# Fitting a minibinder to a greasy helical face with charged edges

How does a small protein cover a strip of leucine and isoleucine while accommodating the acids and arginines around it? This helical site poses that problem. It belongs to a serine/threonine protein kinase from Coriobacteriales, and the sequence shown may be one domain of it.

Target: MDPFLSQVAVTAVTSAVSIAVGWAMGGIKGAAKERAQAKAESDRSREEARKEAAQDRETTHQILKTLLYCRLADMHRRYVVDGVPCTPADKQEAEEVFREYHDVLGGNGSGTALYKEIMAAHVA

The binder has 67 residues and meets the site with two helices joined by an acidic loop.

Starting binder: RRRRRRRLKLLLKAVKANLKRQEKAAADDDDDDDDDDDADDEAREIRKLRRIARIVEKWMKDTDADQ

The predicted pose of the binder on its target:
């Protein structure tokens, strides 16, 4: 009786330990799966944020291009149409505005025409 | 004309908010290492756009002072 009982007890303890280890290992695997799923959702969310940021950058690009065009048009009205004397500092500012408009933002030829007329205006 | 300038100022404000969000997103990507060339290029573009926004902002302030 004692050898069989001892063998049954060892088997039962070994089985219980194996079940507890399996349950703990299953829990660890489940946590790793949840972390992997959370990371995948985070990566997807980051990719969507990158696409939105690229759209925001393009929108910012277009708005700034329009704002710089309006700046050039305002300077053109003042120095070319209204004939207000244009100082060397004013021409420097027009050149800076145009460089950002044309070279940085890729502004089109309408702003170039405005700029050329501003630069042809008489220096005060 | 004053209503157009108010609209332009709102657009500038939106640009500044968008640039702040973009810069924050780029900083999150860039926290671990400065060797990421793509992150550096994006940060440079954001700084260029901020410089342009400052030029426009100065113009808006100077125009208001003249009004």
């Amino acid at each position: 009786m004692d050898p069989f009982l001892s063998q049954v007890a060892v088997t039962a303890v070994t089985s219980a330990v194996s079940i507890a280890v399996g349950w703990a290992m299953g829990g660890i695997k489940g946590a790793a799966k949840e972390r992997a799923q959370a990371k995948a959702e985070s990566d997807r969310s980051r990719e969507e944020a990158r696409k939105e940021a690229a759209q925001d950058r393009e929108t910012t690009h277009q708005i700034l291009k329009t704002l710089l065009y309006c700046r050039l048009a305002d300077m053109h009205r003042r120095y070319v149409v209204d004939g207000v004397p244009c100082t060397p500092a004013d021409k420097q500012e027009a050149e800076e505005v145009f460089r950002e408009y044309h070279d940085v933002l890729g502004g089109n030829g309408s702003g170039t025409a405005l700029y050329k007329e501003i630069m042809a205006a008489h220096v005060a | 004309r004053r209503r157009r300038r108010r609209r332009l100022k709102l657009l500038l404000k939106a640009v500044k908010a968008n640039l702040k969000r973009q810069e924050k997103a780029a900083a999150d990507d860039d926290d671990d290492d400065d060797d990421d060339d793509d992150a550096d290029d994006e940060a440079r573009e954001i700084r260029k756009l901020r410089r342009i926004a400052r030029i426009v902002e100065k113009w808006m302030k100077d125009t208001d002072a003249d009004q």

All structures and all effects of sequence changes here are inferred from computation, not measured. Each variant is made from the best design so far, called the parent sequence, and every mutation is in the binder.

## The central hydrophobic strip

The first variant changes Ala25 to Val and Leu49 to Phe. Ala25 has no steady contact, while Leu49 rests on target His61 and Leu64. Predicted binding improves, and both mutations are kept. Val25 reaches target Ala53, and Phe49 adds target Arg57 and Thr60 to the leucine's partners. Either larger side chain could help by burying more surface.

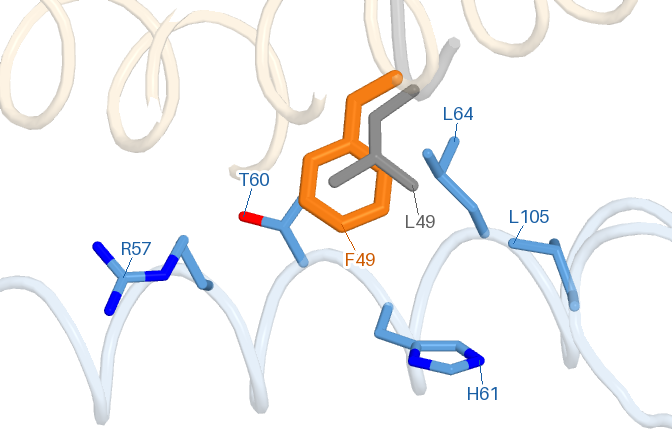
Leu49 to Phe beside target Arg57, Thr60, His61 and Leu64, with the old side chain gray, the new one orange and target residues blue. In every panel, a dashed line is a polar contact in that particular model; the description keeps to bonds found in a majority of the models.

Next come Val15 to Ala and Trp59 to Met. Val15 touches target Ile63 and Leu64, and Trp59 covers target Cys70, Arg71 and Asp74. The modelled complex is looser than with the parent sequence, which stays. Ala15 loses target Leu64, while Met59 trades target Cys70 and Asp74 for Val97. A flexible thioether may replace a broad ring poorly, though neither mutation is isolated.

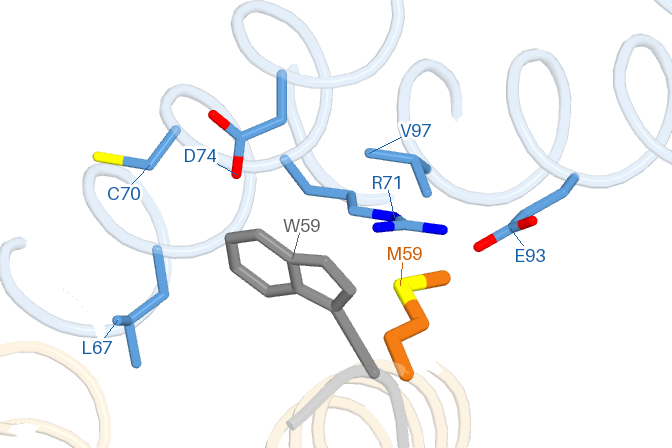
Trp59 to Met near target Cys70, Arg71, Asp74 and Val97.

Arg4 to Val is paired with Gln22 to Glu. Arg4 grazes target Cys70, while Gln22 lies against target Asp56 and Arg57, hydrogen bonding to the Asp56 backbone and to Thr60. Computed binding is far weaker, and the pair is dropped. No reliable pose emerges, but repulsion between Glu22 and target Asp56 is a plausible cause.

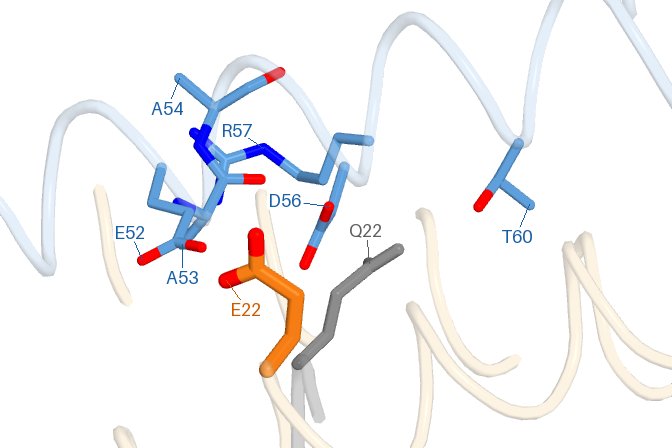
Gln22 to Glu, overlaid on the parent pose near target Asp56, Arg57 and Thr60.

Another variant combines Val15 to Tyr, Gln22 to His, Phe49 to Ser and Arg51 to His. The first three positions contact the target between Asp56 and Leu64, and Arg51 forms a salt bridge with target Glu100. The binding prediction worsens sharply, so none is kept. The binder cannot be placed with confidence, leaving crowding by Tyr15 and loss of the Phe49 ring as conjectures.

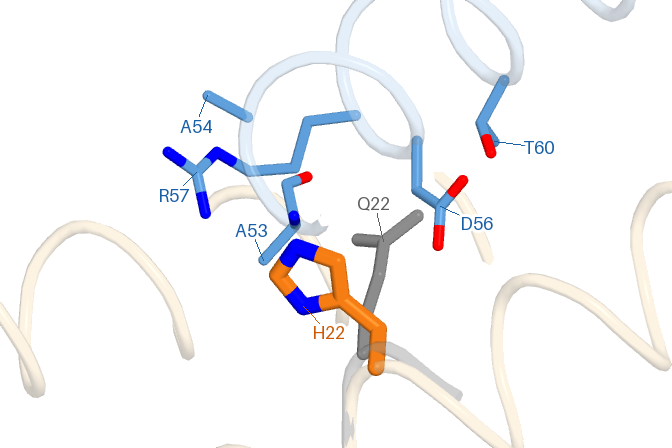
Gln22 to His, overlaid on the parent pose near target Asp56, Arg57 and Thr60.

Now take Phe49 to Thr, Ile52 to Phe, Ala53 to Ile and Val56 to Phe. Phe49 and Ile52 flank target Leu64, which Ala53 only brushes, and Val56 touches target Leu67. When you put these in, expected affinity falls steeply, and the parent sequence stands. Thr49 hardly reaches target Thr60, Ile53 has no steady partner, and target Leu68 passes from position 52 to Phe56. The new rings apparently cannot replace the packing lost at 49.

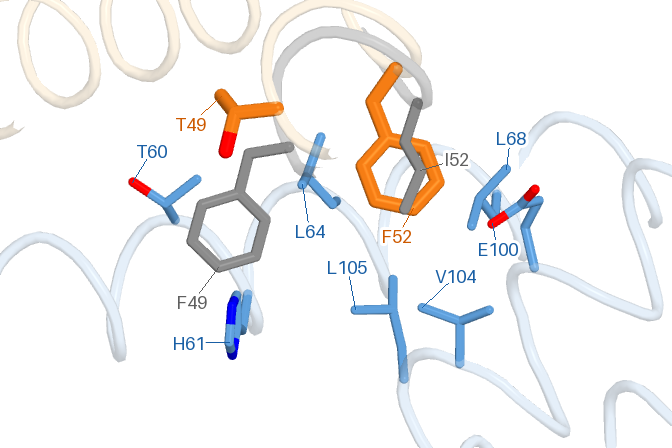
Ile52 to Phe and Phe49 to Thr around target Thr60, Leu64, Leu68 and Leu105.

## The acidic loop and its approach

Asp29 to Leu comes with Asp34 to Glu. Asp29 forms a salt bridge with target Arg50, which Asp34 just skims. Binding is predicted to improve, and both mutations enter the parent sequence. Neither new residue holds a steady contact, so the contacts do not explain the gain. Leucine favors a helix more than aspartate does and may steady the end of the first helix.

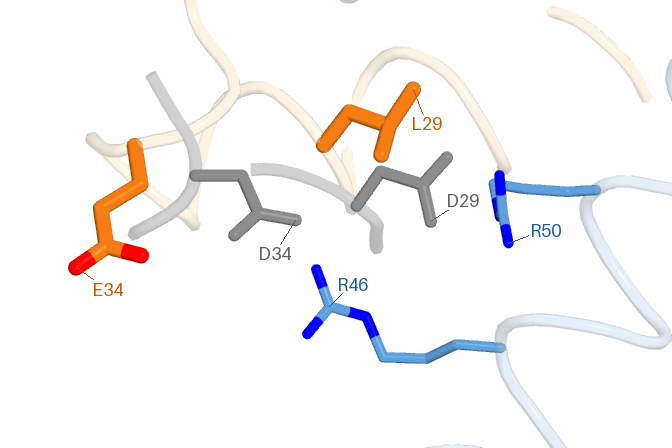
Asp29 to Leu and Asp34 to Glu near target Arg46 and Arg50.

## Packing along both helices

The next variant carries Leu11 to Pro, Asp32 to Ser, Phe49 to Val and Val56 to Phe. Leu11 touches target Ile63 and Leu67, Asp32 pairs with target Arg46, Phe49 spans the center, and Val56 meets target Leu67. The complex is predicted to be much looser and is set aside. Pro11 loses target Ile63, Ser32 the salt bridge, and Val49 target Arg57 and His61, although Phe56 adds target Leu68. Proline may also distort the helix, since it lacks a backbone amide hydrogen.

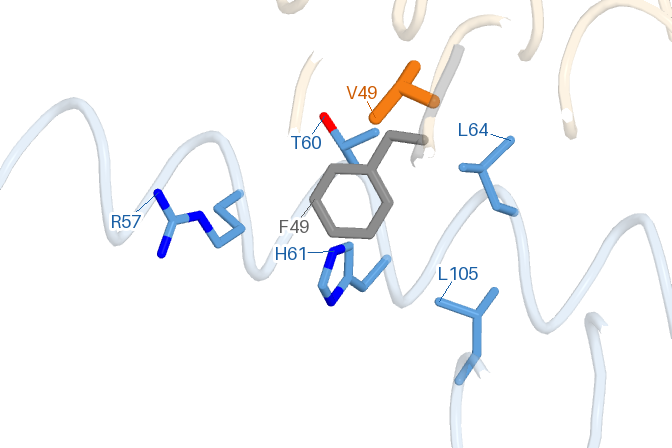
Phe49 to Val beside target Arg57, Thr60, His61 and Leu64.

Leu11 to Ala revisits the contact with target Ile63 and Leu67, alongside Met60 to Leu at a position with no steady partner. Modelled binding is on par with the parent sequence, which is retained. Ala11 keeps only target Leu67, and Leu60 stays unengaged. Position 11 seems not to need its full bulk.

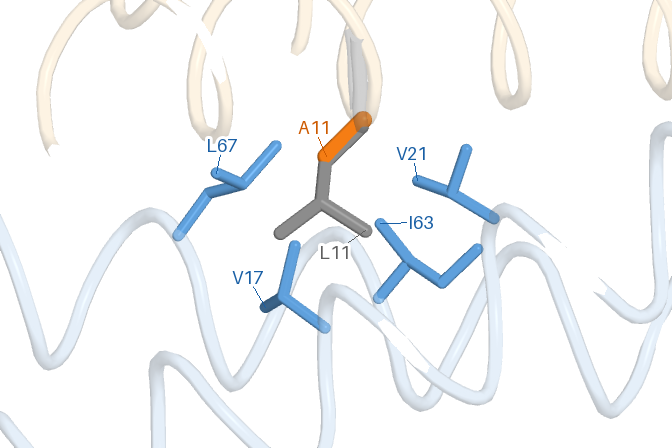
Leu11 to Ala near target Ile63 and Leu67, with the parent binder overlaid on the new pose.

Leu11 to Ile is then joined by Phe49 to Leu, replacing the ring that covers target Arg57, Thr60, His61 and Leu64. The computed verdict is far worse binding, and both are discarded. Ile11 loses target Leu67 and scarcely meets Ile63, while Leu49 retains only target Thr60 and Leu64. Reduced coverage at either position could be responsible.

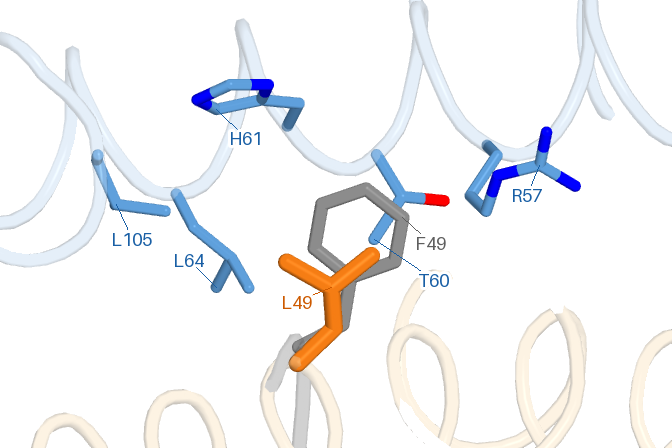
Phe49 to Leu near target Arg57, Thr60, His61 and Leu64, with the parent binder overlaid on the new pose.

## The charged rim

Glu42 to Asp and Arg51 to Gln alter salt bridges to target Arg57 and Glu100, respectively. With these in the binder, predicted affinity falls, so neither is adopted. Asp42 preserves its bridge, whereas Gln51 has no lasting contact. The lost charge pair is the likelier cause, though the shorter acid may contribute.

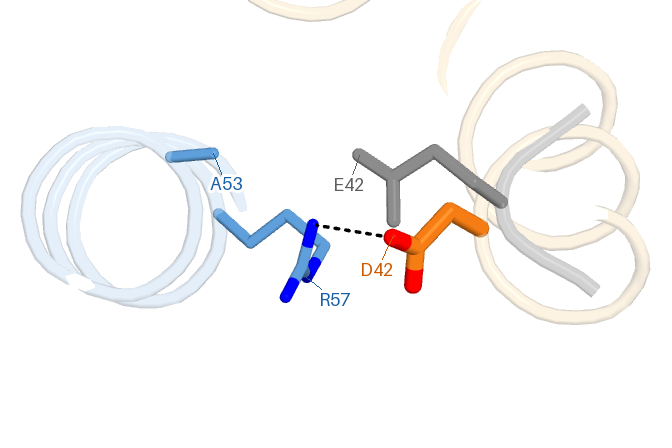
Glu42 to Asp beside target Ala53 and Arg57.

Consider Gln22 to Met, Ala39 to Val, Glu42 to Leu and Glu57 to Asp. Gln22 hydrogen bonds to target Asp56 and Thr60, Glu42 pairs with target Arg57, and the others have no steady partners. Predicted binding improves, and all four are carried forward. Met22 lies against target Asp56 and Arg57 without hydrogen bonds, Leu42 touches target Ala53, and the binder's Val39 and Asp57 remain unengaged. Binder Asp36 gains bridges to target Arg46 and Arg50. Nonpolar packing may outweigh polar bonds that compete with water, but no single mutation can be credited.

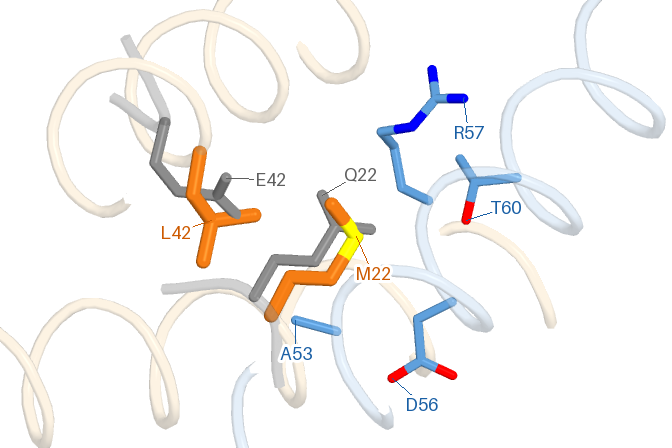
Gln22 to Met and Glu42 to Leu around target Ala53, Asp56, Arg57 and Thr60.

Leu8 to Ile accompanies Arg21 to Leu. Leu8 sits on target Leu67 and Cys70, and Arg21 bridges to target Asp56. The modelled complex is about as tight as before, so the parent sequence stays. Ile8 keeps only target Leu67, and Leu21 merely grazes target Asp56, suggesting that this bridge is dispensable.

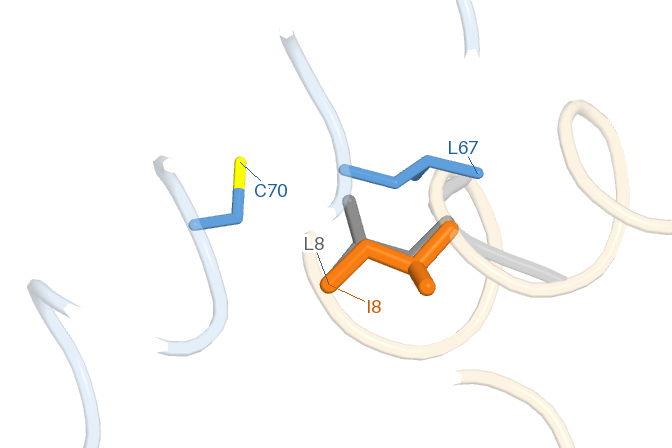
Leu8 to Ile beside target Leu67 and Cys70.

## The strip and its borders

Val15 to Thr, Arg21 to Tyr, Leu42 to Phe and Trp59 to Phe arrive together. The first three touch the target at Ile63 and Leu64, at Asp56, and at Ala53, respectively, while Trp59 now adds a hydrogen bond to its packing on target Asp74. Expected binding is far weaker, and the variant is dropped. Without a dependable pose the cause is uncertain, although phenylalanine cannot donate tryptophan's hydrogen bond and threonine brings a hydroxyl to a greasy surface.

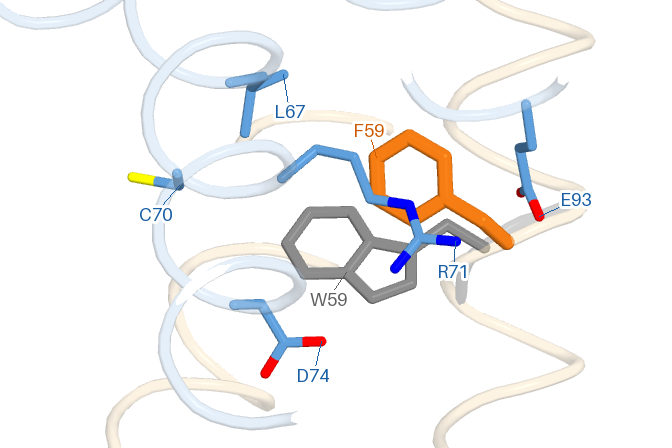
Trp59 to Phe, overlaid on the parent pose near target Cys70, Arg71 and Asp74.

Another set is Val15 to Ala, Leu19 to Ile, Asp33 to Gly and Glu45 to Ser. Val15 meets target Ile63 and Leu64, Leu19 target Thr60, and Glu45 target Arg57, while Asp33 brushes target Arg46. The binding prediction is steady, and none is kept. Gly33 has no stable contact, but the other three retain their partners, which probably explains the tolerance.

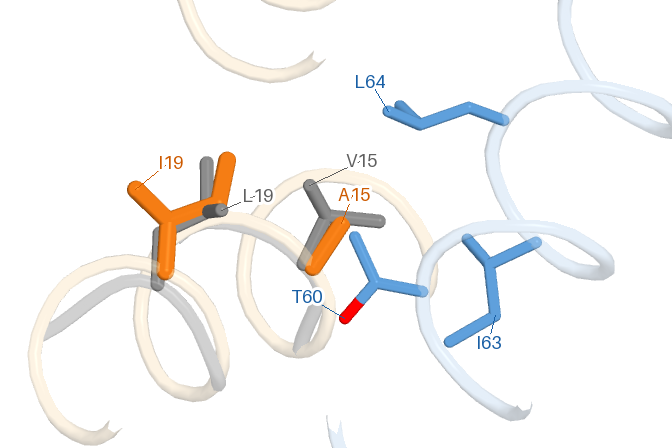
Val15 to Ala and Leu19 to Ile against target Thr60, Ile63 and Leu64.

Val15 to Ala returns with Leu8 to Gln, at the position touching target Leu67 and Cys70. When you introduce both, computed affinity holds, and the parent sequence remains. Both keep their partners, and binder Leu12 picks up target Leu67. Alanine's repeated tolerance at 15 points to Trp59 to Met as the likely cause of that earlier pair's decline.

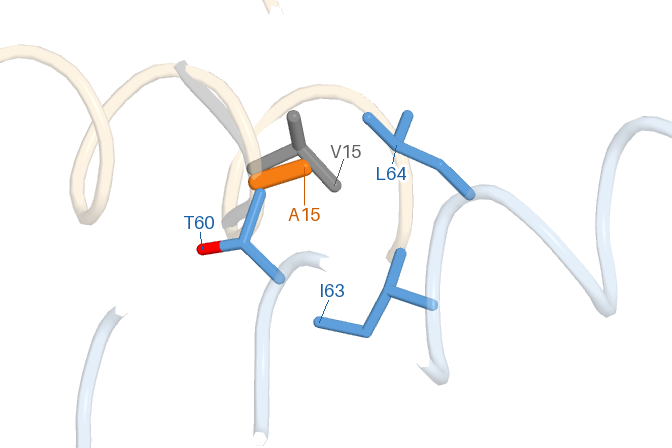
Val15 to Ala near target Thr60, Ile63 and Leu64.

Asn18 to Arg is combined with Phe49 to Glu. Asn18 hydrogen bonds to target Thr60, part of the patch under Phe49. Binding is predicted to weaken, and both are left behind. The pose shifts, with Arg18 keeping the hydrogen bond and adding target Asp56, while Glu49 touches only target Leu64. A carboxylate, costly to strip of water, probably suits this patch poorly.

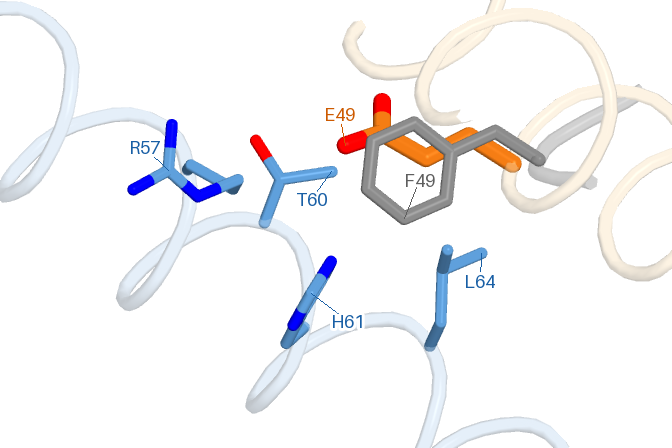
Phe49 to Glu near target Arg57, Thr60, His61 and Leu64, with the parent binder overlaid on the new pose.

Arg1 to Asp is tried with Glu45 to Asp. Arg1 lies near the like-charged target Arg77, and Glu45 rests on target Arg57. The predicted complex is essentially no tighter or looser, so the parent sequence stands. Asp1 has no steady contact, and Asp45 bridges to target Arg57. Water may screen these charges enough to blunt any benefit.

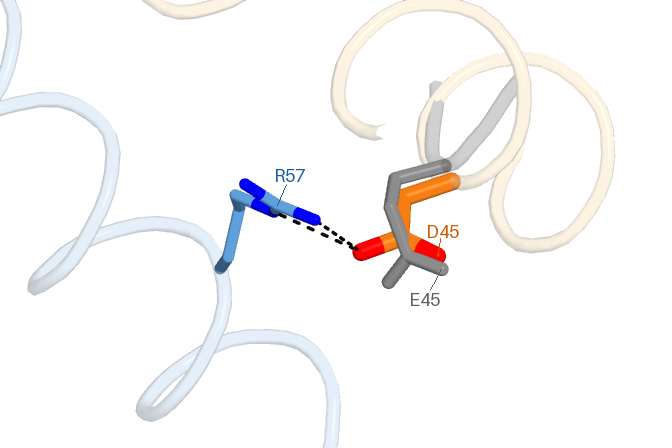
Glu45 to Asp beside target Arg57.

## The whole interface

The best design is predicted to bind far better than the start, with a confidently modelled interface. It carries Gln22 to Met, Ala25 to Val, Asp29 to Leu, Asp34 to Glu, Ala39 to Val, Glu42 to Leu, Leu49 to Phe and Glu57 to Asp.

Final binder: RRRRRRRLKLLLKAVKANLKRMEKVAADLDDDDEDDDDVDDLAREIRKFRRIARIVDKWMKDTDADQ

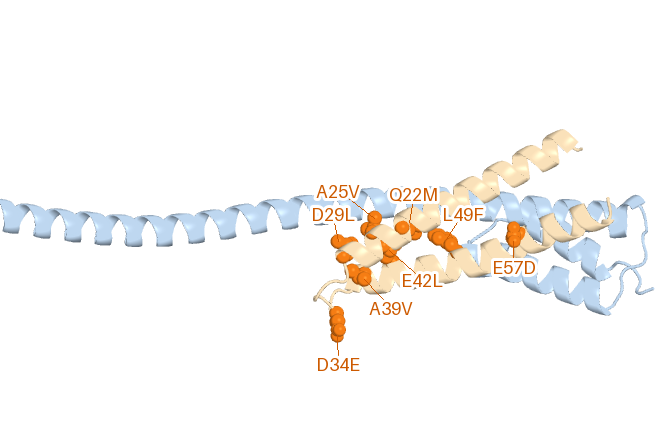
The final complex, with the target pale blue, the binder pale orange and side chains that differ from the start as orange spheres.

The predictions favor two aromatic anchors: Phe49 across target Arg57, Thr60, His61 and Leu64, and Trp59 against target Cys70, Arg71 and Asp74. Every variant replacing either fares worse, though always alongside other mutations. Between them, aliphatic Ile52 and Val56 cover the target's leucines, while binder positions 8, 11 and 15 accept some smaller or more polar residues.

Toward the loop, the predictions favor nonpolar side chains at binder positions 22, 25, 29 and 42, with nearby acids facing target Arg46 and Arg50. Arg51 opposite target Glu100 appears worth keeping, whereas several other charge pairs seem optional. The predictions argue against smaller or charged residues at 49 and, more tentatively, against an acid at 22, proline at 11 and extra rings in the hydrophobic strip.